# Side-chain edits in a minibinder for a DNA binding protein

A tryptophan on one strand of the target, a DNA binding protein, offers its broad ring to a site that mixes nonpolar and charged side chains. Facing it is a helical minibinder of 66 residues.

Target sequence: MSKKVSQRFTFPVAKLIFPYIVTPDTEYGEVYQVTICIPTKEQADELVAKMESKDARLKGTIKYTERDGEFLFKVKQKKHVDWMQDGERKSAVMKPIVLTSDNKPYDGPNPWGGSTGEVGILIETQKGARGKGTITALRLRGVRLHEIVSGGDGEDDPLFGGGFTEEEDKPEDVFGEDFDDEDAPI

Starting binder: NKEMEYKKYAIDLLYRGLEYAPKESAKALDEMIQDDDLSDSVHDFAFDMLMVLEIQVMHRKLEENQ

Modelled complex:
């Protein structure tokens, strides 16, 4: 049995850390990534339940890490996929969409940690080590930034904090509509 | 080699999707991802082609709205 889950999900507005969303992190190849900080276990568990409700095969597979009273979801997307075609190496780029809160393209640098935003993902299942079990990858599709913290030339972080946005915004799923709203079910 | 044929098909679906039929290609790529008769290597590749397609179509839509 080798069916793979492919499901979209959008996190609510949350604090972001290590946001390599405009230029990738280069420590282990070129990887776009961001960590989403959820302030309470109850909220993190609700998000896990929402993600897992999308497909029975996801049950028990969505994980987060607890650190310093926060609940962290790491999402990643490699920059390149390569293949050979007619003896020639071809490459495609999977750069995430980054928007400002008014749905316009964000044209600045990687924001600093403490910025807030909504993160859109594609949930993928993979076989675990040596084919044991199922692991779930949260593939980064895009970010809609709300509060942006950036280090201008020599500027300190004036409002960096762990603030949680309590008010639920109306659902505007910028990242979820295009291909699968009518055709998702098999 | 059947595996290589399936990967070539996934590439063709990407190019068709980028050129003129993104919704139809995305559906066909998802069908490959769900097909139990295909290898894990084909599934992983088809998933990457689907991700490229979706991301690049989203970028194009943003560029058209500028």
């Amino acid at each position: 049995m080798s069916k793979k889950v492919s499901q979209r999900f959008t996190f609510p507005v949350a604090k972001l850390i290590f946001p390599y969303i405009v230029t990738p992190d280069t420590e282990y190849g070129e990887v776009y990534q961001v960590t989403i900080c959820i302030p309470t276990k109850e909220q993190a568990d609700e998000l896990v339940a929402k993600m897992e409700s999308k497909d029975a095969r996801l049950k028990g597979t969505i994980k987060y890490t607890e650190r310093d009273g926060e609940f962290l979801f790491k999402v990643k997307q490699k920059k390149h996929v390569d293949w050979m075609q007619d003896g020639e190496r071809k490459s495609a780029v999977m750069k995430p969409i980054v928007l400002t809160s008014d749905n316009k393209p964000y044209d600045g640098p990687n924001p600093w940690g403490g910025s807030t935003g909504e993160v859109g993902i594609l949930i993928e299942t993979q076989k675990g080590a040596r084919g044991k079990g199922t692991i779930t990858a949260l593939r980064l599709r895009g970010v809609r930034l709300h509060e942006i913290v950036s280090g201008g030339d020599g500027e300190d972080d004036p409002l960096f904090g762990g603030g949680f946005t309590e008010e639920e915004d109306k659902p505007e799923d910028v990242f979820g509509e295009d291909f699968d709203d009518e055709d998702a079910p098999i | 080699n059947k595996e290589m044929e399936y990967k070539k098909y996934a590439i063709d679906l990407l190019y068709r999707g980028l050129e003129y039929a993104p919704k139809e290609s995305a559906k066909a790529l998802d069908e490959m991802i769900q097909d139990d008769d295909l290898s894990d290597s084909v599934h992983d590749f088809a998933f990457d082609m689907l991700m490229v397609l979706e991301i690049q179509v989203m970028h194009r839509k943003l560029e058209e709205n500028q």

All structures and binding outcomes here are computed, and none is measured. Each variant is built on and compared with the reference, the best design so far. Edits are always in the binder, and target residues are identified as such.

## Tyrosine in place of Asp40

Q: Asp40, in helix 3, grazes target Ser2 and Lys127. Would tyrosine tighten or loosen the grip on the target?

A: Loosen it greatly, the prediction says. No reliable bound arrangement emerges. A small acid may suit the nearby lysine better than a bulky neutral ring does.

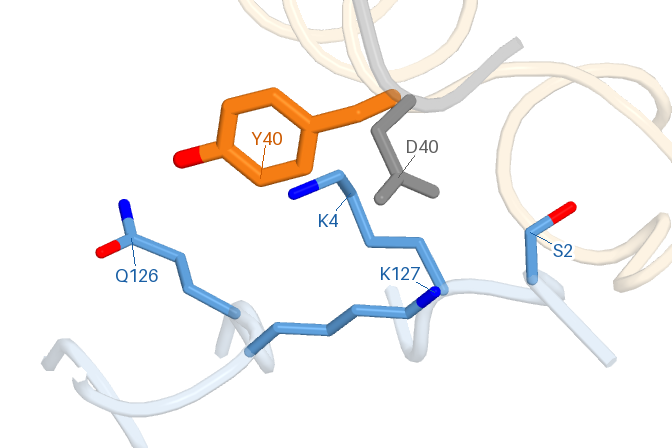
Tyrosine (orange) in place of Asp40 (gray), overlaid on the reference pose, with target Ser2, Lys4, Gln126 and Lys127 in blue. Each close-up shows one of several predicted models, with close polar atoms joined by dashes; the text counts only contacts that most of the models share.

## Tryptophan in place of Val57

Q: Val57, in helix 3, rests against target Phe179. Is binding preserved with tryptophan here?

A: Preserved and improved, as modelled, and this variant becomes the reference. Trp57 brushes target Phe179, Asp183 and Ala184, while binder Asp36 loses a hydrogen bond and Asp48 a salt bridge. The larger ring may reach more of the target's tail, though such light contacts explain little.

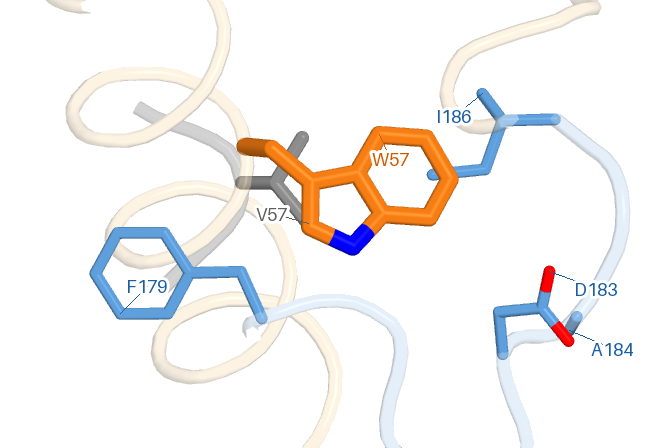
Tryptophan in place of Val57, with target Phe179, Asp183, Ala184 and Ile186.

## Glutamine in place of Leu18

Q: Leu18, in helix 1, has no lasting target contact. Does glutamine leave binding better or worse than in the reference?

A: Worse, by prediction. Gln18 also stays clear of the target, although contact with target Val81 passes from binder Val52 to Met49. A polar group here may disturb the binder's own packing.

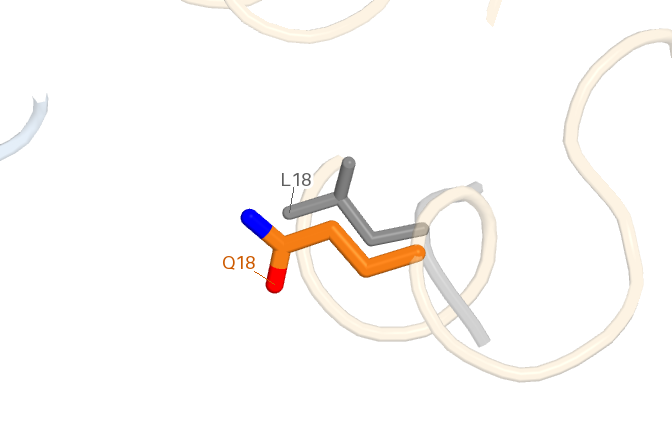
Glutamine in place of Leu18, with no target residue near enough to show.

## Histidine in place of Glu19, leucine in place of Asp36, valine in place of Ile55

Q: Glu19 in helix 1 is off the interface, Asp36 in a loop touches target Met1, and Ile55 in helix 3 meets target Met94 and Arg141. True or false: these edits together would favor binding.

A: False; they are predicted to disfavor it strongly, leaving no convincing complex. Shortening Ile55 could weaken nonpolar packing, but the three effects cannot be separated.

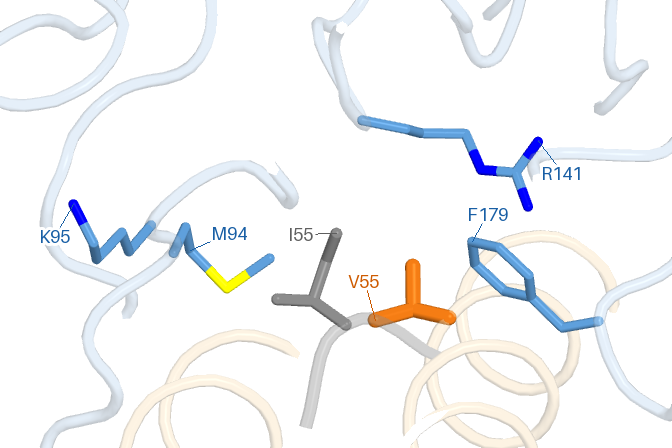
Valine in place of Ile55, overlaid on the reference pose, with target Met94 and Arg141.

## Leucine in place of Glu19

Q: Glu19 has no steady partner on the target. Tighter or looser binding with leucine as the only edit?

A: Neither, really, in the prediction, so the reference stays. Leu19 finds no partner either, which probably explains why the charge is dispensable.

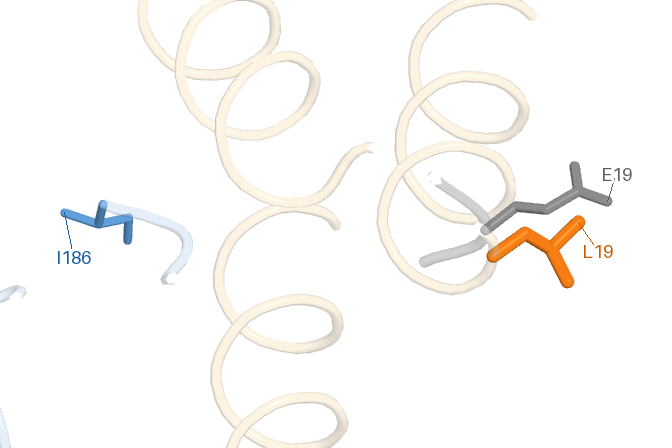
Leucine in place of Glu19, with target Ile186.

## Arginine in place of Phe47

Q: Phe47, in helix 3, lies against target Lys4, Ser6, Leu122, Glu124 and Arg139. What happens to binding with arginine here?

A: Predicted binding deteriorates sharply, and the binder cannot be placed reliably. The ring probably covers the leucine and the carbon stems of its charged neighbors, a job poorly suited to a flexible, charged side chain.

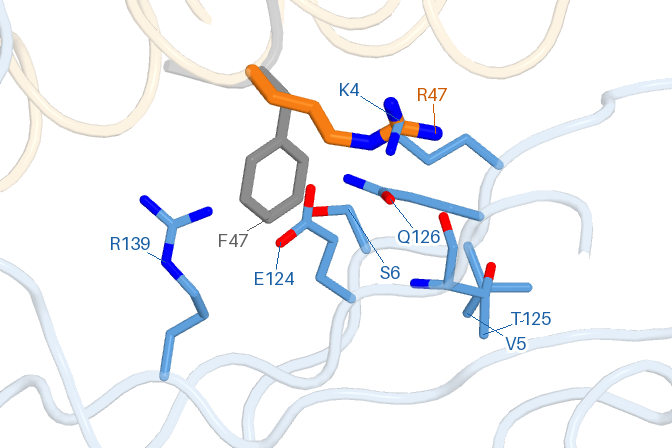
Arginine in place of Phe47, overlaid on the reference pose, with target Lys4, Ser6, Glu124 and Arg139.

## Glutamate in place of Gln34

Q: Gln34, in helix 2, hydrogen-bonds to the backbone of target Lys4. Would glutamate tighten or loosen the grip?

A: Loosen it, as computed. Glu34 forms a salt bridge with target Arg57 and a backbone hydrogen bond with target Lys3, but sits near target Asp55. Repulsion between the acids and loss of the amide's hydrogen-bond donor may outweigh the gains.

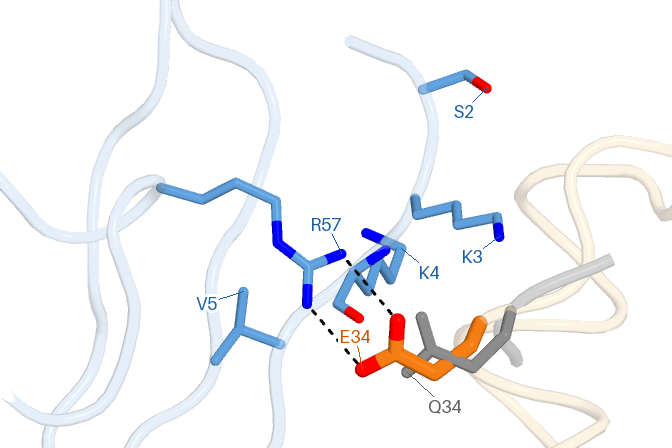
Glutamate in place of Gln34, with target Lys3, Lys4 and Arg57.

## Glutamate in place of Asp36, aspartate in place of Glu54, tyrosine in place of Glu64

Q: Asp36 touches target Met1. In helix 3, Glu54 pairs with target Arg8 and meets target Phe179, while Glu64 has no steady contact. Is binding preserved with all three edits?

A: Preserved and improved in the prediction, so all three carry forward. Asp54 forms a salt bridge with target Arg141 and touches target Ile186, while Glu36 and Tyr64 stay off the interface. The shorter acid is a plausible contributor, but this variant does not isolate it.

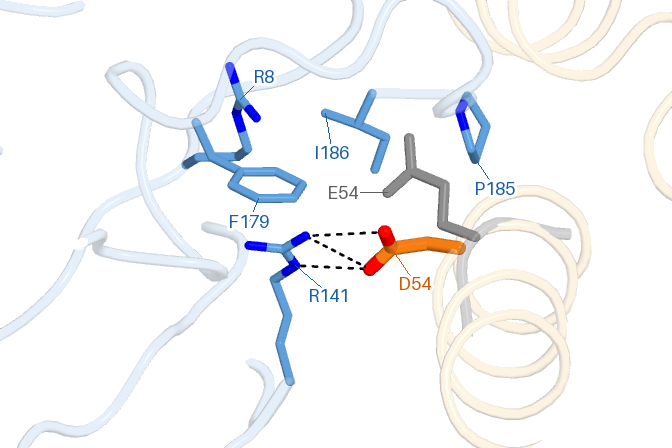
Aspartate in place of Glu54, with target Arg8, Arg141, Phe179 and Ile186.

## Valine in place of Trp57

Q: Trp57 now lies along target Asp183, Ala184 and Pro185. Does returning to valine leave binding better or worse?

A: Neither; computed binding looks about equal, and Trp57 stays. Val57 touches target Phe179 and Asp183, and binder Pro22 trades target Pro185 for nearby residues. The tail seems to adapt, so tryptophan's advantage may depend on the surrounding sequence.

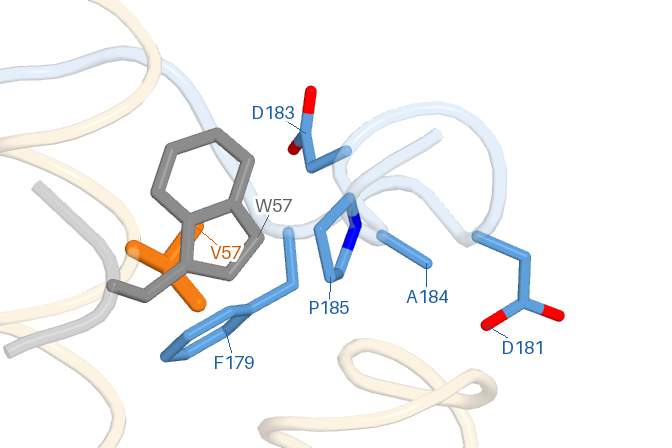
Valine in place of Trp57, with target Phe179, Asp183, Ala184 and Pro185.

## Glutamate in place of Phe47

Q: Phe47 covers target Leu122, Glu124 and Arg139. True or false: glutamate here would favor binding.

A: False; predicted binding is far worse, with no dependable pose. An acid could in principle pair with the arginine, but it likely sacrifices the ring's packing and repels target Glu124.

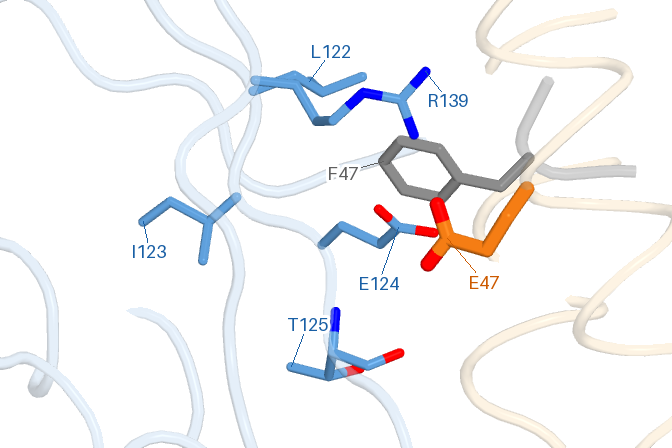
Glutamate in place of Phe47, overlaid on the reference pose, with target Leu122, Glu124 and Arg139.

## Valine in place of Ile11, tyrosine in place of Leu50, leucine in place of Asp54

Q: Ile11 in helix 1 touches target Trp83, Leu50 in helix 3 touches target Ile186, and Asp54 pairs with target Arg141. Tighter or looser binding after these edits?

A: Looser, as modelled, and the binder shifts. Val11 keeps its contact, Tyr50 hydrogen-bonds to target Arg8, and Leu54 leans on target Arg141 and Phe179. The lost salt bridge is a possible cause, though no edit can be singled out.

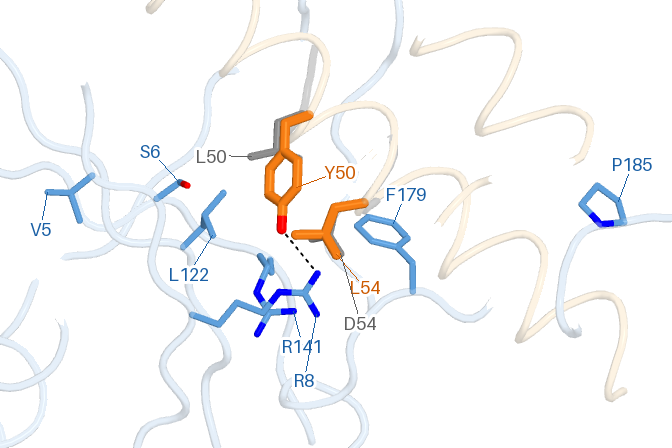
Leucine in place of Asp54 and tyrosine in place of Leu50, with target Arg8, Leu122, Arg141 and Phe179.

## Asparagine in place of Asp44, tyrosine in place of Leu50, methionine in place of Gln66

Q: Asp44 in helix 3 sits near the like-charged target Glu124, Leu50 meets target Ile186, and terminal Gln66 grazes target Pro105. What happens to binding with these edits?

A: It is expected to stay level, and none is kept. Asn44 skims target Glu124, Tyr50 meets target Leu122 and Phe179, and Met66 settles on target Pro105. Binder Asp48 loses its salt bridge to target Lys78, so gains and losses may cancel.

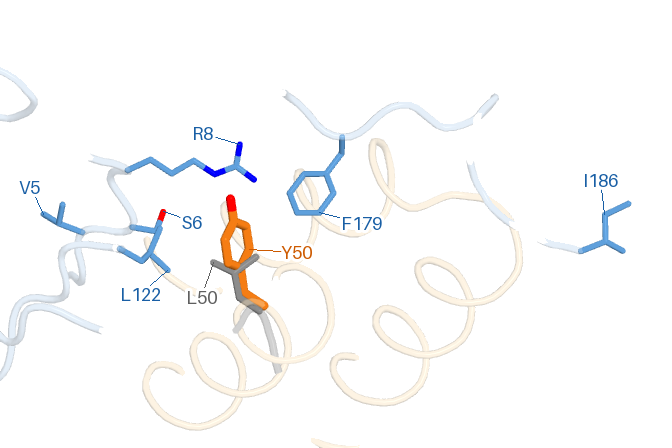
Tyrosine in place of Leu50, with target Leu122, Phe179 and Ile186.

## Glutamate in place of Asp54

Q: Asp54 pairs with target Arg141 and touches target Ile186. Would restoring glutamate tighten or loosen the grip?

A: Loosen it greatly, by prediction, even though Glu54 bridges to both target Arg8 and Arg141. With charge unchanged, length evidently matters. The extra carbon may displace the target's tail, whose Pro185 loses contacts, but similar losses accompany level outcomes above, so that explanation is incomplete.

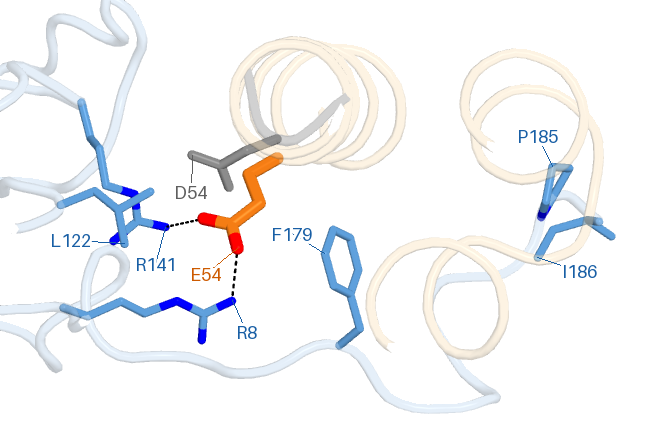
Glutamate in place of Asp54, with target Arg8, Arg141, Phe179 and Pro185.

## Isoleucine in place of Tyr15, tyrosine in place of Asp30, asparagine in place of Phe47

Q: Tyr15 in helix 1 hydrogen-bonds to target Gln85, Asp30 in helix 2 touches target Val5, and Phe47 covers the patch around target Leu122. Is binding preserved in this variant?

A: No, it is predicted to be greatly reduced, with no credible complex. Losing the Phe47 ring may be enough, given the earlier edits there, but the other two could contribute.

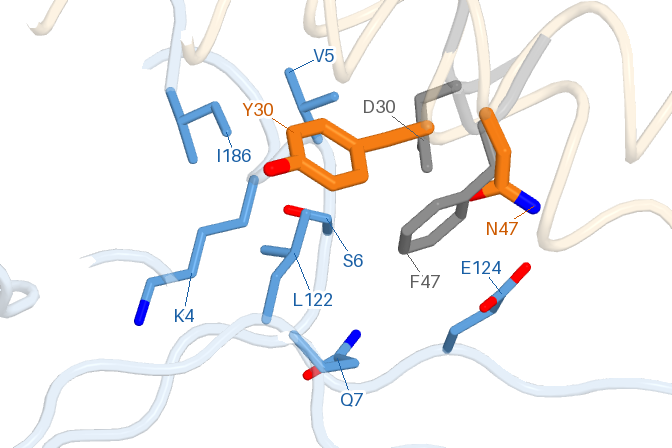
Asparagine in place of Phe47 and tyrosine in place of Asp30, overlaid on the reference pose, with target Val5, Ser6, Leu122 and Glu124.

## Alanine in place of Phe47

Q: Phe47 spans target Leu122, Glu124 and Arg139. Does alanine leave binding better or worse?

A: Far worse, as computed, and the binder's placement becomes uncertain. Alanine adds neither charge nor crowding, which suggests that the large nonpolar surface itself is needed.

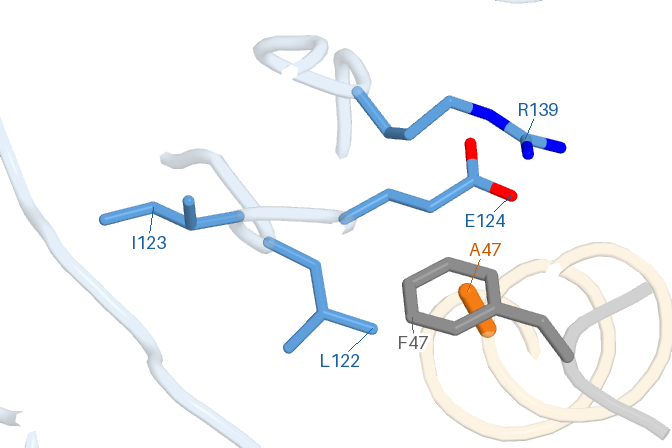
Alanine in place of Phe47, overlaid on the reference pose, with target Leu122, Ile123, Glu124 and Arg139.

## Asparagine in place of Asp44

Q: Asp44 lies close to another acid, target Glu124. True or false: neutral asparagine, as the only edit, would favor binding.

A: False; it strongly disfavors predicted binding. Asn44 makes no lasting contact and the binder shifts, parting its Asp48 from target Lys78 and its Trp57 from target Asp183 and Ala184. Local contacts do not explain why removing an apparent repulsion hurts. In the earlier triple variant, Tyr50 or Met66 may compensate.

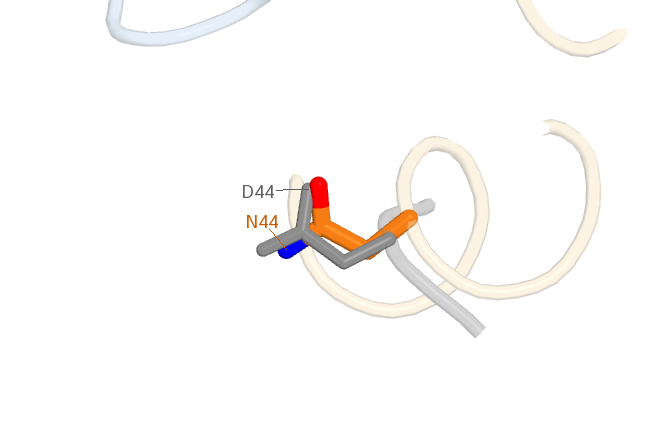
Asparagine in place of Asp44, with the reference binder overlaid on the new pose and no target residue near enough to show.

## Arginine in place of Lys27

Q: Lys27, in helix 2, just reaches target Val5. Tighter or looser binding with arginine?

A: Tighter, in the prediction, and this becomes the reference. Arg27 only grazes target Ser2, but binder Trp57 and Met58 gain contact with target Phe179, and binder Pro22 with target Asp183. The benefit may be indirect, through the seating of the tail.

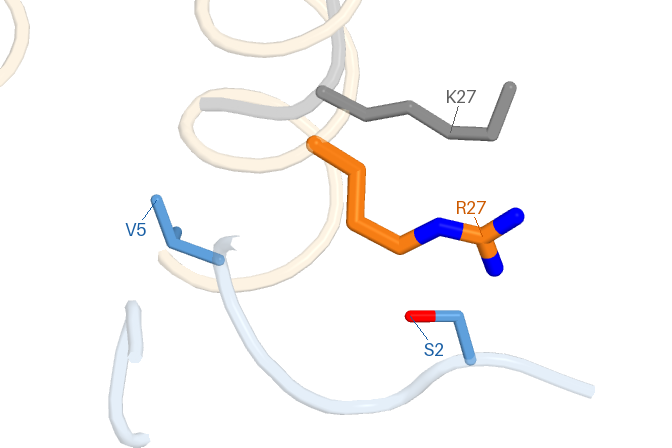
Arginine in place of Lys27, with target Ser2 and Val5.

## Glutamate in place of Asp30

Q: Asp30 touches target Val5 and hydrogen-bonds to the backbone of target Ser6. What happens to binding with glutamate?

A: Modelled binding stays about level, so Asp30 remains. Glu30 only brushes target Ser6 and Ile186. New contacts elsewhere, including a hydrogen bond from binder Gln56 to the backbone of target Val93, may offset the loss.

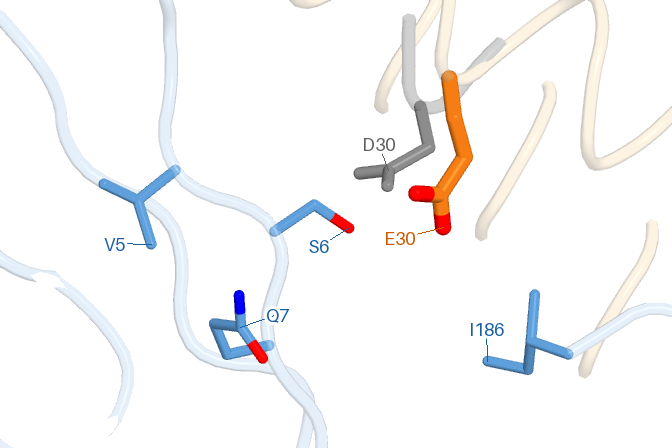
Glutamate in place of Asp30, with target Val5, Ser6, Gln7 and Ile186.

## What the predictions favor

The best design carries arginine in place of Lys27, glutamate in place of Asp36, aspartate in place of Glu54, tryptophan in place of Val57 and tyrosine in place of Glu64. Its predicted binding is far better than the starting binder's, and its interface is modelled with confidence.

Final binder: NKEMEYKKYAIDLLYRGLEYAPKESARALDEMIQDEDLSDSVHDFAFDMLMVLDIQWMHRKLEYNQ

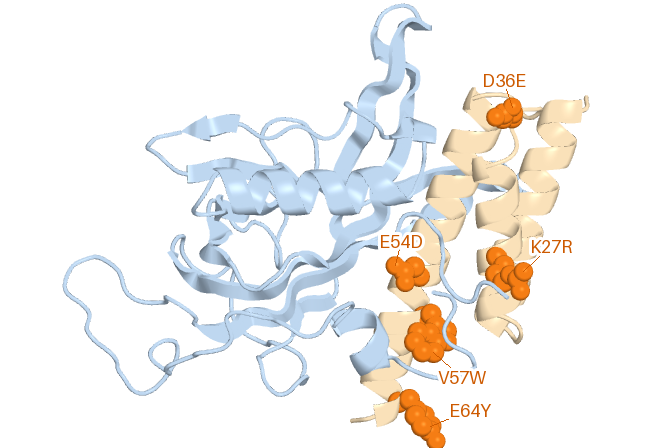
The final complex, with the target pale blue, the binder pale orange and side chains that differ from the start as orange spheres.

Helix 3 carries most of the interface. The predictions favor a large nonpolar ring at binder position 47, over target Leu122, and a short acid at 54, paired with target Arg141. They also favor keeping binder Asp40, which pairs with target Lys127, and Asp44, despite its acidic neighbor. In helix 2 they prefer a neutral amide at 34 and arginine at 27. Tryptophan at 57 suits the target's tail, although valine does about as well in a later reference.

Other modelled contacts are not tested singly. Binder Ile11, Leu14, Tyr15, Phe45 and Met49 surround target Trp83, binder Asp48 pairs with target Lys78 and Arg139, and binder Val52 and Ile55 cover target Met94.

The predictions argue against shrinking or charging Phe47, lengthening Asp54, putting a bulky ring at 40, neutralizing Asp44 alone or making Leu18 polar. An extra salt bridge does not by itself mean stronger predicted binding to this target.